# Nanobody design against a Hyphomicrobiales DUF2218 protein

The nanobody covers a helix and the neighbouring strand edge of a DUF2218 domain-containing protein from Hyphomicrobiales. The helix presents acidic and basic side chains, while the strand offers backbone hydrogen bonds. All structures and binding effects here are computed, not measured.

Target sequence: MPVSEARIQSEYAQRYVGQLCKHFQHKLPVEYRAGTPTATGHITFEFGSCDLVGEDEILTMRAVAETEDDLRRLEDVLARHLERFAFRDNPPIVWADAA

Starting nanobody: DVQLVESGGGLVQAGGSLRLSCAASGFTLSDYVMYWGRQAPGKGREWVSGIVADSNQAAYASSVKGRFTISRDNAKNTLYLQMNNLKPEDTALYYCVKGSSGNYISLRGFGPDDYWGQGTQVTVSS

Modelled complex:
């Protein structure tokens, strides 16, 4: 299955995991564990899923989908929502192959 | 002013290798996301690979991952695609594509206003 990963430097990494998870939990299956030093999330979309980890001032999002088109759709959804939350630091968001 | 000139295509037997080059002019290649795309006869354009501006982060279509490597040489303002273990299914016209710059970047797929080169033909025989 196609996989994409974004590693985002932000002092608000744990907060962003929470904001993304809380936003989607009304509409989609979400598992969310708040915490310091580590916050984690898992969001299940109809067309794929995403794991989220906020730790050490890095937000890691790992997206998985059945097709490249669905994966791109998932990347766009997650990035557009993160951009709205990330007004304080506006970190660069780059989706690439997982390391 | 913007130009992308692809080269390095040709006829190769299955299992063989080719290295495609894309000479860019009119812009600094490392300031933009760059892609390789391809179009097989009778099919739509397919995203193959992308590389981020000013780093080594890349993404690959699942059909080529492990066989193809995207890279660039900033001194020569040139993008490359190393293609190993070629298959007949890789037969296509291969395009160099200049993507966007900006705060959000996806390496998968093309934008509507991306700039495309003329293409170089790769033909893989059985």
């Amino acid at each position: 299955m196609p996989v994409s990963e974004a590693r985002i430097q932000s002092e608000y990494a744990q907060r962003y995991v929470g904001q993304l998870c809380k936003h989607f939990q009304h509409k989609l299956p979400v598992e969310y564990r708040a915490g310091t030093p580590t916050a984690t999330g898992h969001i299940t979309f109809e067309f794929g899923s995403c794991d989220l980890v906020g730790e050490d001032e890095i937000l890691t999002m790992r997206a998985v989908a059945e097709t490249e088109d669905d994966l791109r759709r998932l990347e766009d959804v997650l990035a557009r929502h993160l951009e709205r939350f990330a007004f304080r630091d506006n970190p660069p968001i780059v989706w690439a192959d997982a390391a | 002013d913007v130009q992308l000139v692809e080269s390095g295509g040709g006829l190769v037997q299955a299992g063989g290798s080719l290295r495609l080059s894309c000479a860019a002019s009119g812009f600094t290649l490392s300031d933009y996301v760059m892609y390789w795309g391809r179009q097989a006869p009778g099919k739509g354009r397919e995203w193959v690979s992308g590389i981020v501006a000013d780093s080594n982060q890349a993404a690959y279509a699942s059909s080529v991952k492990g066989r193809f490597t995207i890279s660039r040489d900033n001194a020569k303002n040139t993008l490359y695609l190393q293609m190993n273990n070629l298959k007949p299914e890789d037969t296509a016209l291969y395009y160099c594509v200049k993507g966007s710059s900006g705060n959000y970047i996806s390496l998968r797929g093309f934008g509507p206003d991306d700039y495309w080169g003329q293409g170089t033909q790769v033909t893989v025989s059985s």

Numbering is sequential along each chain, not by an antibody scheme. Residues from 100 upward belong to the binder, and those discussed lie in CDR3. Each step applies swaps to the working design, the best binder so far.

## 1. Y104→S

Y104 hydrogen-bonds to target D76 and lies against A79, I93 and W95. Computed against the starting design, Y104→S is about flat for binding and is not kept. Serine only grazes target A79, E83, I93 and W95, so the ring seems dispensable.

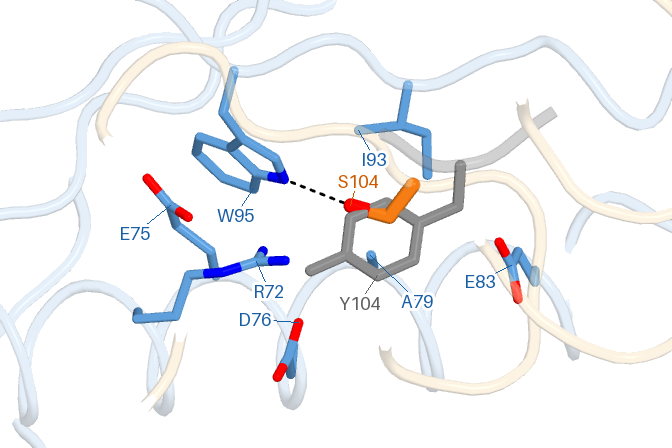
Y104→S near target D76, A79, I93 and W95, with the old side chain gray, the new one orange and target residues blue. Dashes in these pictures mark polar contacts in a single prediction; the text counts only contacts that most of the models share.

## 2. G102→A + Y104→S

G102 has no steady contact, and Y104 bridges the target's helix and strand. The predicted verdict is a greatly improved binder, which becomes the working design.

The pose shifts. The A102 and N103 backbones hydrogen-bond to target E83, while S104 meets I93 and bonds to W95. Binder A58 and Y60 release target D97. Since Y104→S alone is neutral, alanine probably makes the difference, perhaps by restricting the loop, though it may need serine alongside.

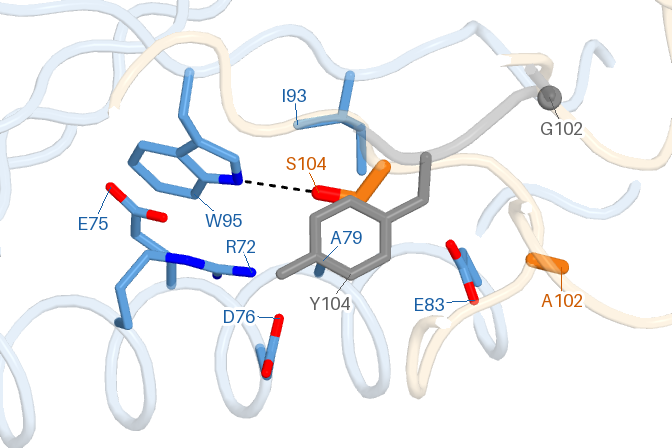
G102→A + Y104→S with target E83, I93 and W95.

## 3. N103→D

N103 hydrogen-bonds to target N90 and, through its backbone, to E83 and I93. The modelled interface after N103→D is far less stable, and the swap is dropped. No reliable pose emerges. Aspartate loses the amide donor and brings negative charge near target E83, either of which could hurt.

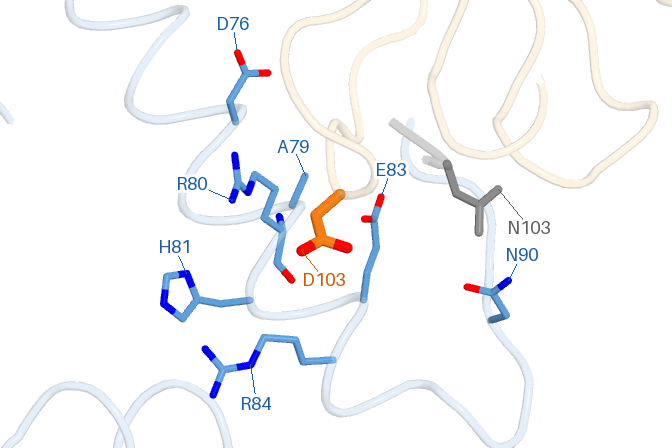
N103→D laid onto the earlier pose, near target E83 and N90.

## 4. G111→K

G111 just brushes target R72. In predicted binding, the working design holds a large advantage over G111→K. The variant cannot be placed confidently. Lysine may repel the arginine, or the loop may need glycine's flexibility.

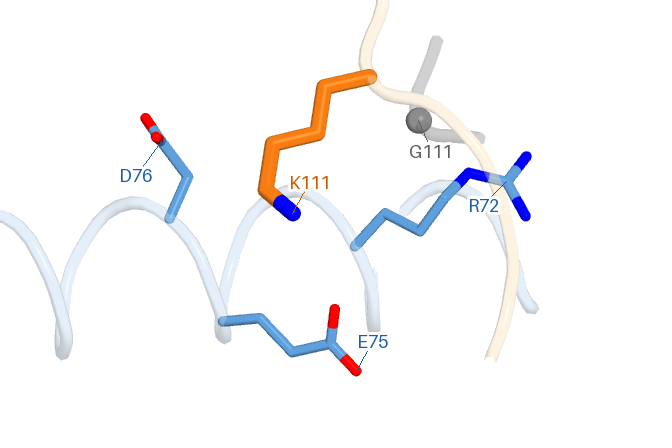
G111→K with target R72, E75 and D76.

## 5. D54→Q

Binder D54, in CDR2, hydrogen-bonds to target N90. D54→Q computes as roughly neutral for binding, so aspartate stays. Glutamine makes no lasting contact, suggesting that this peripheral bond contributes little.

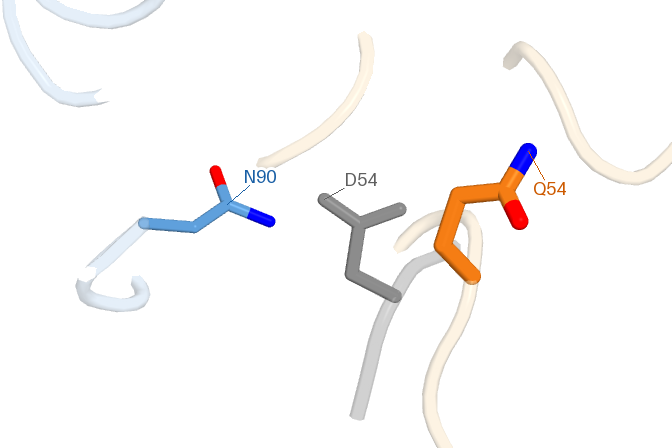
D54→Q beside target N90.

## 6. Y35→E

Binder Y35, in CDR1, lightly touches target R72. The variant is predicted to be an impaired binder and is set aside. Glutamate forms no steady contact, P112 leaves target D69 and R73, and D113 loses its salt bridge to R73. The tyrosine may help support CDR3.

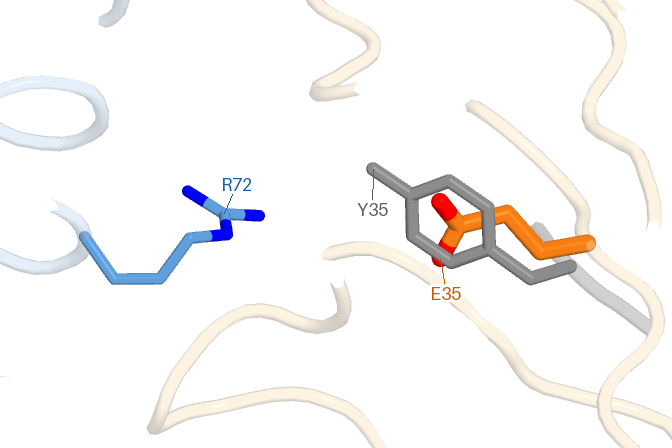
Y35→E beside target R72.

## 7. S101→T + R108→H

S101 grazes target R80 and E83. R108 forms salt bridges with target E68, E75 and D97 and lies against S4, L71 and A96. With these swaps the modelled interface is less stable, and the pair is dropped.

T101 meets target D76. H108 bonds to the backbone of target A96 and D97 but makes no salt bridges. That loss is a plausible cause, though this step cannot separate the swaps.

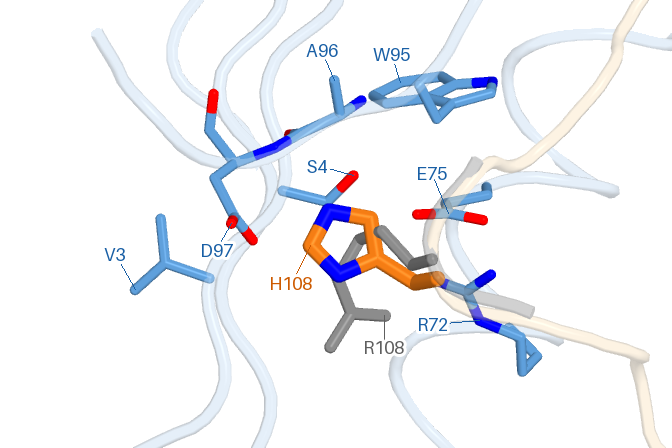
R108→H with target E75, A96 and D97.

## 8. D113→Q

D113 forms a salt bridge with target R73. Predicted binding strongly favors the working design over D113→Q. The variant has no dependable pose, suggesting that negative charge matters beside this arginine-rich helix.

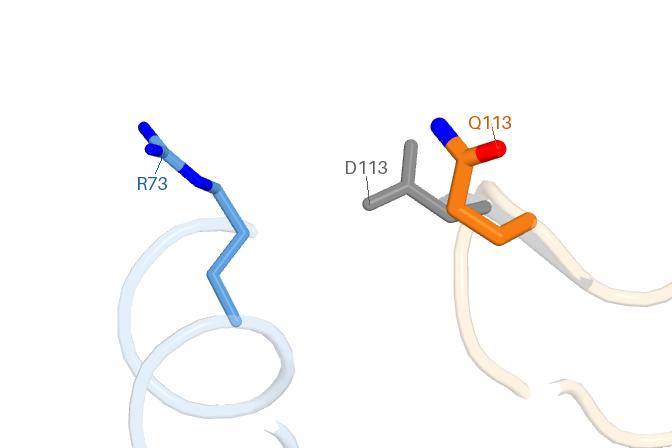
D113→Q beside target R73.

## 9. D114→A

D114 pairs with target R72 while sitting near the like-charged D76. The computed effect of D114→A is strongly negative for binding, so aspartate stays. Alanine has no steady contact, and S106 also leaves target R72. The aspartate's attraction apparently outweighs the nearby repulsion.

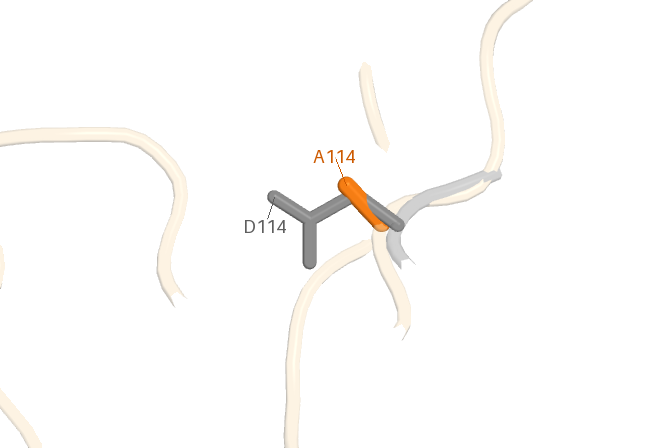
D114→A with the old binder laid onto the new pose and no target residue close enough to draw.

## 10. N103→L + P112→L

N103 bonds to target E83, N90 and I93, and P112 rests on D69 and R73. The prediction is a severely impaired binder, which is discarded.

L103 keeps the backbone bonds but cannot hydrogen-bond to target N90. L112 only skims target D69, and D113 and D114 lose their salt bridges. Losing either the amide or proline's rigidity could be responsible.

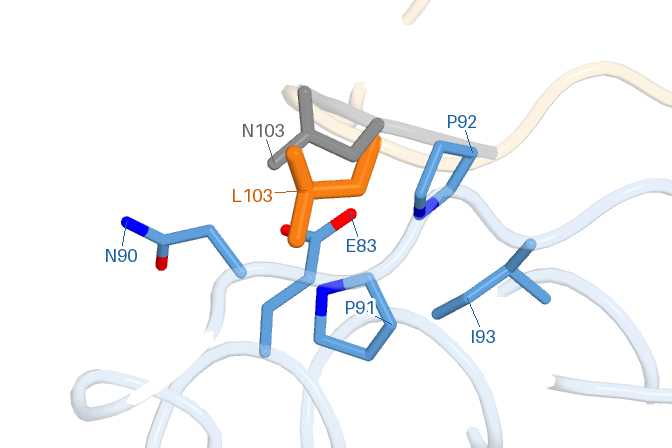
N103→L with target E83, N90 and I93.

## 11. N103→M + S106→V

N103 bonds to target E83, N90 and I93, while S106 touches R72 and hydrogen-bonds to E75. The interface is expected to be much less stable, and neither swap is kept. No convincing pose is found. Both swaps remove polar groups, and either might explain the result.

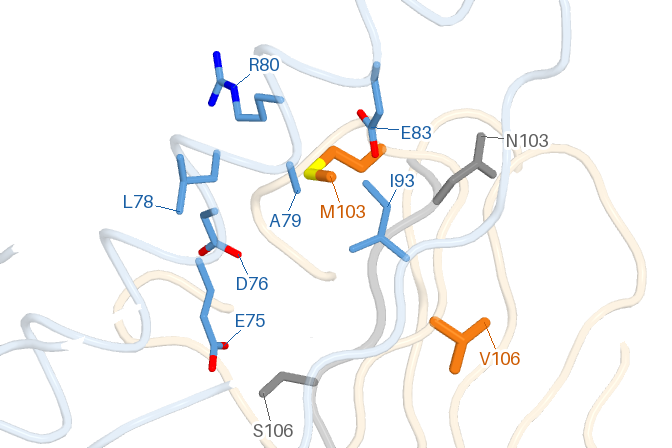
N103→M + S106→V laid onto the earlier pose, near target E75, E83 and I93.

## 12. R108→Y + F110→E

R108 engages target E68, E75 and D97, while F110 brushes R72. The predicted advantage goes to the working design by a wide margin. The variant's placement is uncertain. Tyrosine cannot replace the salt bridges, but glutamate may also disturb the loop.

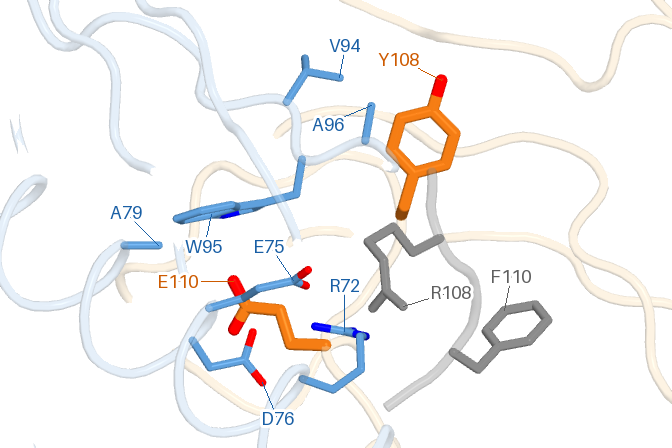
R108→Y + F110→E laid onto the earlier pose, near target R72, E75 and A96.

## 13. S101→T

S101 makes only glancing contact with target R80 and E83. Computed against the working design, S101→T is positive for binding and is carried forward.

Threonine settles against target D76 and R80, and S100 gains a hydrogen bond to R80. The added methyl probably improves the fit along the helix. This also points to R108→H as the harmful swap in step 7.

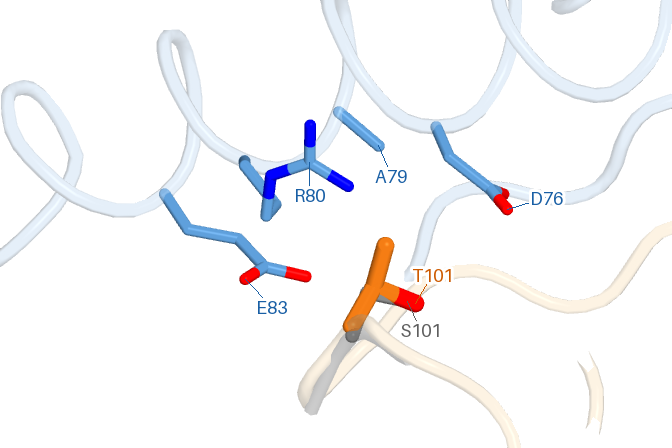
S101→T with target D76, R80 and E83.

## 14. G111→R + D114→Q

G111 skims target R72, with which D114 forms a salt bridge. The predicted verdict is a much poorer binder, and the pair is dropped. No trustworthy pose results. Both swaps make the loop more positive near target arginines, echoing steps 4 and 9, though their effects cannot be separated.

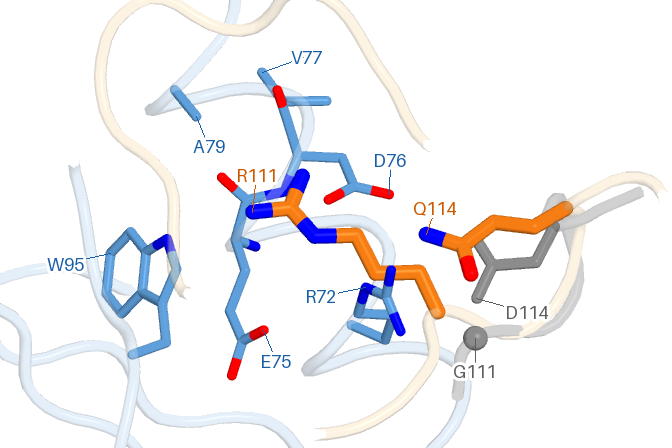
G111→R + D114→Q laid onto the earlier pose, near target R72 and D76.

## 15. S106→G

S106 touches target R72 and hydrogen-bonds to E75. After S106→G the modelled interface is far less stable, so serine stays. The binder finds no settled pose. Glycine removes the hydroxyl and may also loosen the segment that pairs with the target strand.

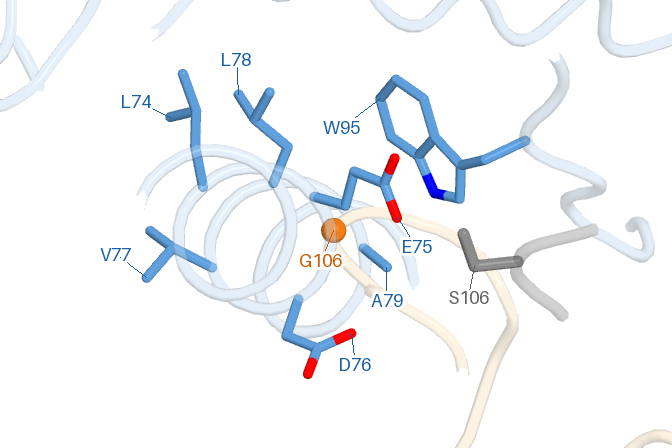
S106→G laid onto the earlier pose, near target E75 and W95.

## 16. D114→W

D114 sits between the attraction of target R72 and the repulsion of D76. The working design keeps a large predicted advantage over D114→W. Tryptophan hydrogen-bonds to target D76, but the salt bridge goes, as do the S100 contact with R80 and the T101 contact with D76. As with alanine, lost charge is a likely cause.

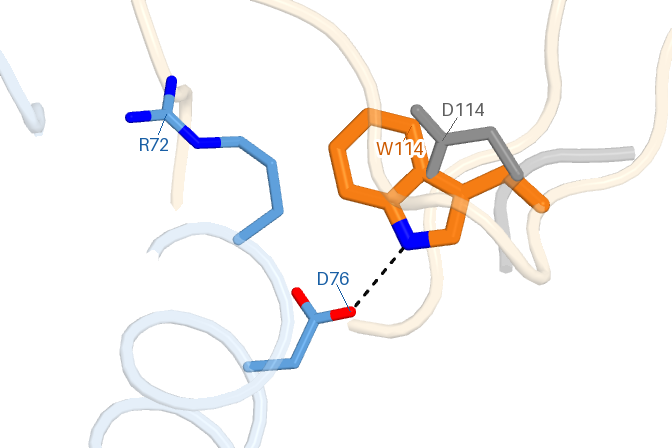
D114→W with target R72 and D76.

## 17. S104→F + I105→V

S104 touches target I93 and bonds to W95, and the I105 backbone pairs with both. The computed outcome is strongly negative for binding, and the pair is discarded. There is no reliable pose to inspect. Phenylalanine may not suit the shifted loop, although the starting pose accommodates tyrosine, and valine's share is unknown.

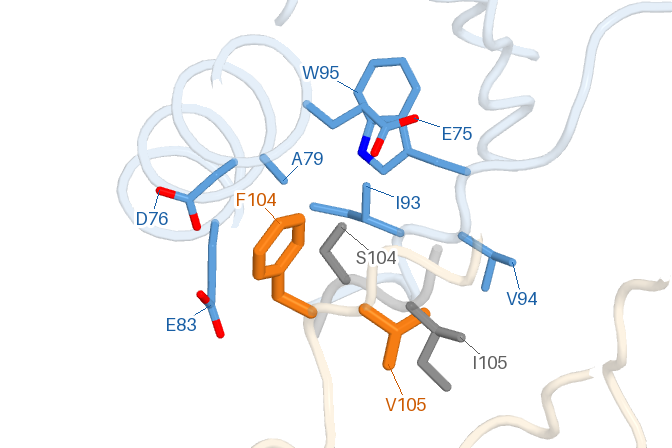
S104→F + I105→V with target I93, V94 and W95.

## 18. L107→I

L107 lies against target V94 and pairs its backbone with W95. The prediction is an improved binder, which becomes the working design.

Isoleucine keeps the backbone pairing and moves its side-chain contact to target A96 and D97. S106 gains contact with target W95, and R108 bonds to S4. Beta-branched residues favor extended backbones, which may steady this strand pairing.

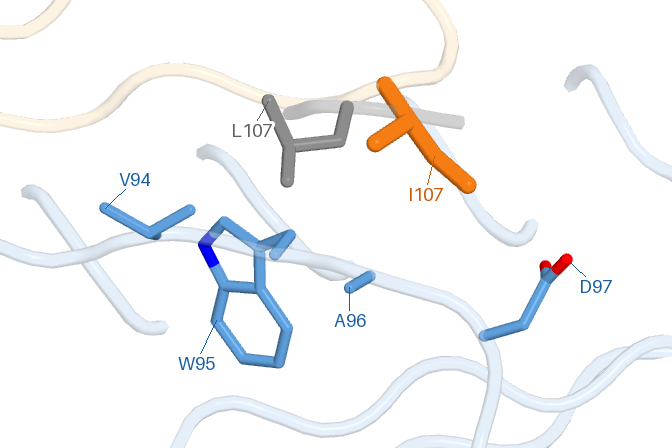
L107→I with target V94, W95, A96 and D97.

## 19. S106→W

S106 nestles against target R72 and W95 and bonds to E75. The interface with S106→W is predicted to be far less stable, so serine stays. No credible pose emerges. Tryptophan is probably too bulky and, like glycine and valine, lacks the hydroxyl.

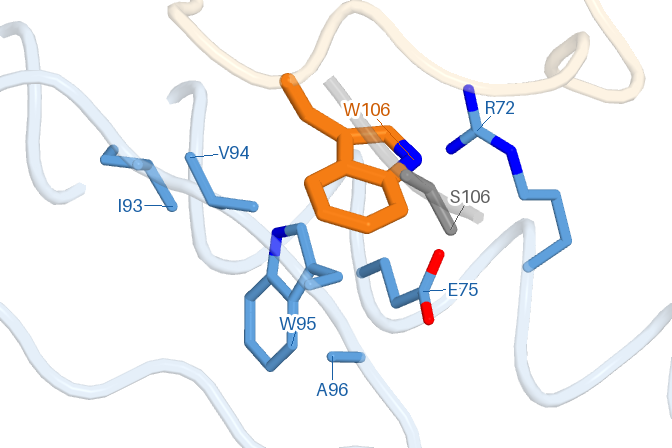
S106→W laid onto the earlier pose, near target R72, E75 and W95.

## The resulting design

The best design carries S101→T + G102→A + Y104→S + L107→I. It is predicted to bind far better than the start, with a confidently modelled interface.

Final sequence: DVQLVESGGGLVQAGGSLRLSCAASGFTLSDYVMYWGRQAPGKGREWVSGIVADSNQAAYASSVKGRFTISRDNAKNTLYLQMNNLKPEDTALYYCVKGSTANSISIRGFGPDDYWGQGTQVTVSS

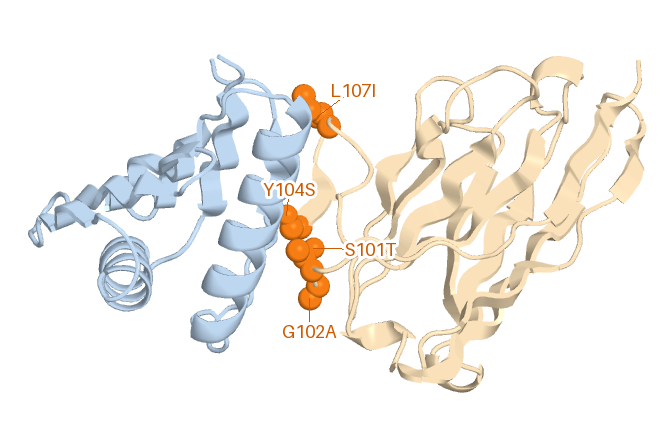
The final complex, with the target pale blue, the binder pale orange and side chains that differ from the start as orange spheres.

## What the target wants

The predictions favor an interface carried by CDR3, with the backbones of N103, I105 and I107 paired to target I93 and W95. Beta-branched isoleucine suits position 107. Along the helix, they favor compact residues: T101 against target D76, and A102 bonded to E83, together with S104.

Polar side chains appear to anchor the loop: the N103 amide at target N90, the S106 hydroxyl at E75, and R108 among E68, E75 and D97. Aspartate is favored at 113 and 114. In the final model, however, D113 pairs with target R80 and D114 has no salt bridge, so overall charge or loop shape may matter more than any fixed pairing.

The predictions argue against an acid at binder positions 35 or 103, a basic residue at 111, glycine or bulk at 106, and removing the charge at 108, 113 or 114.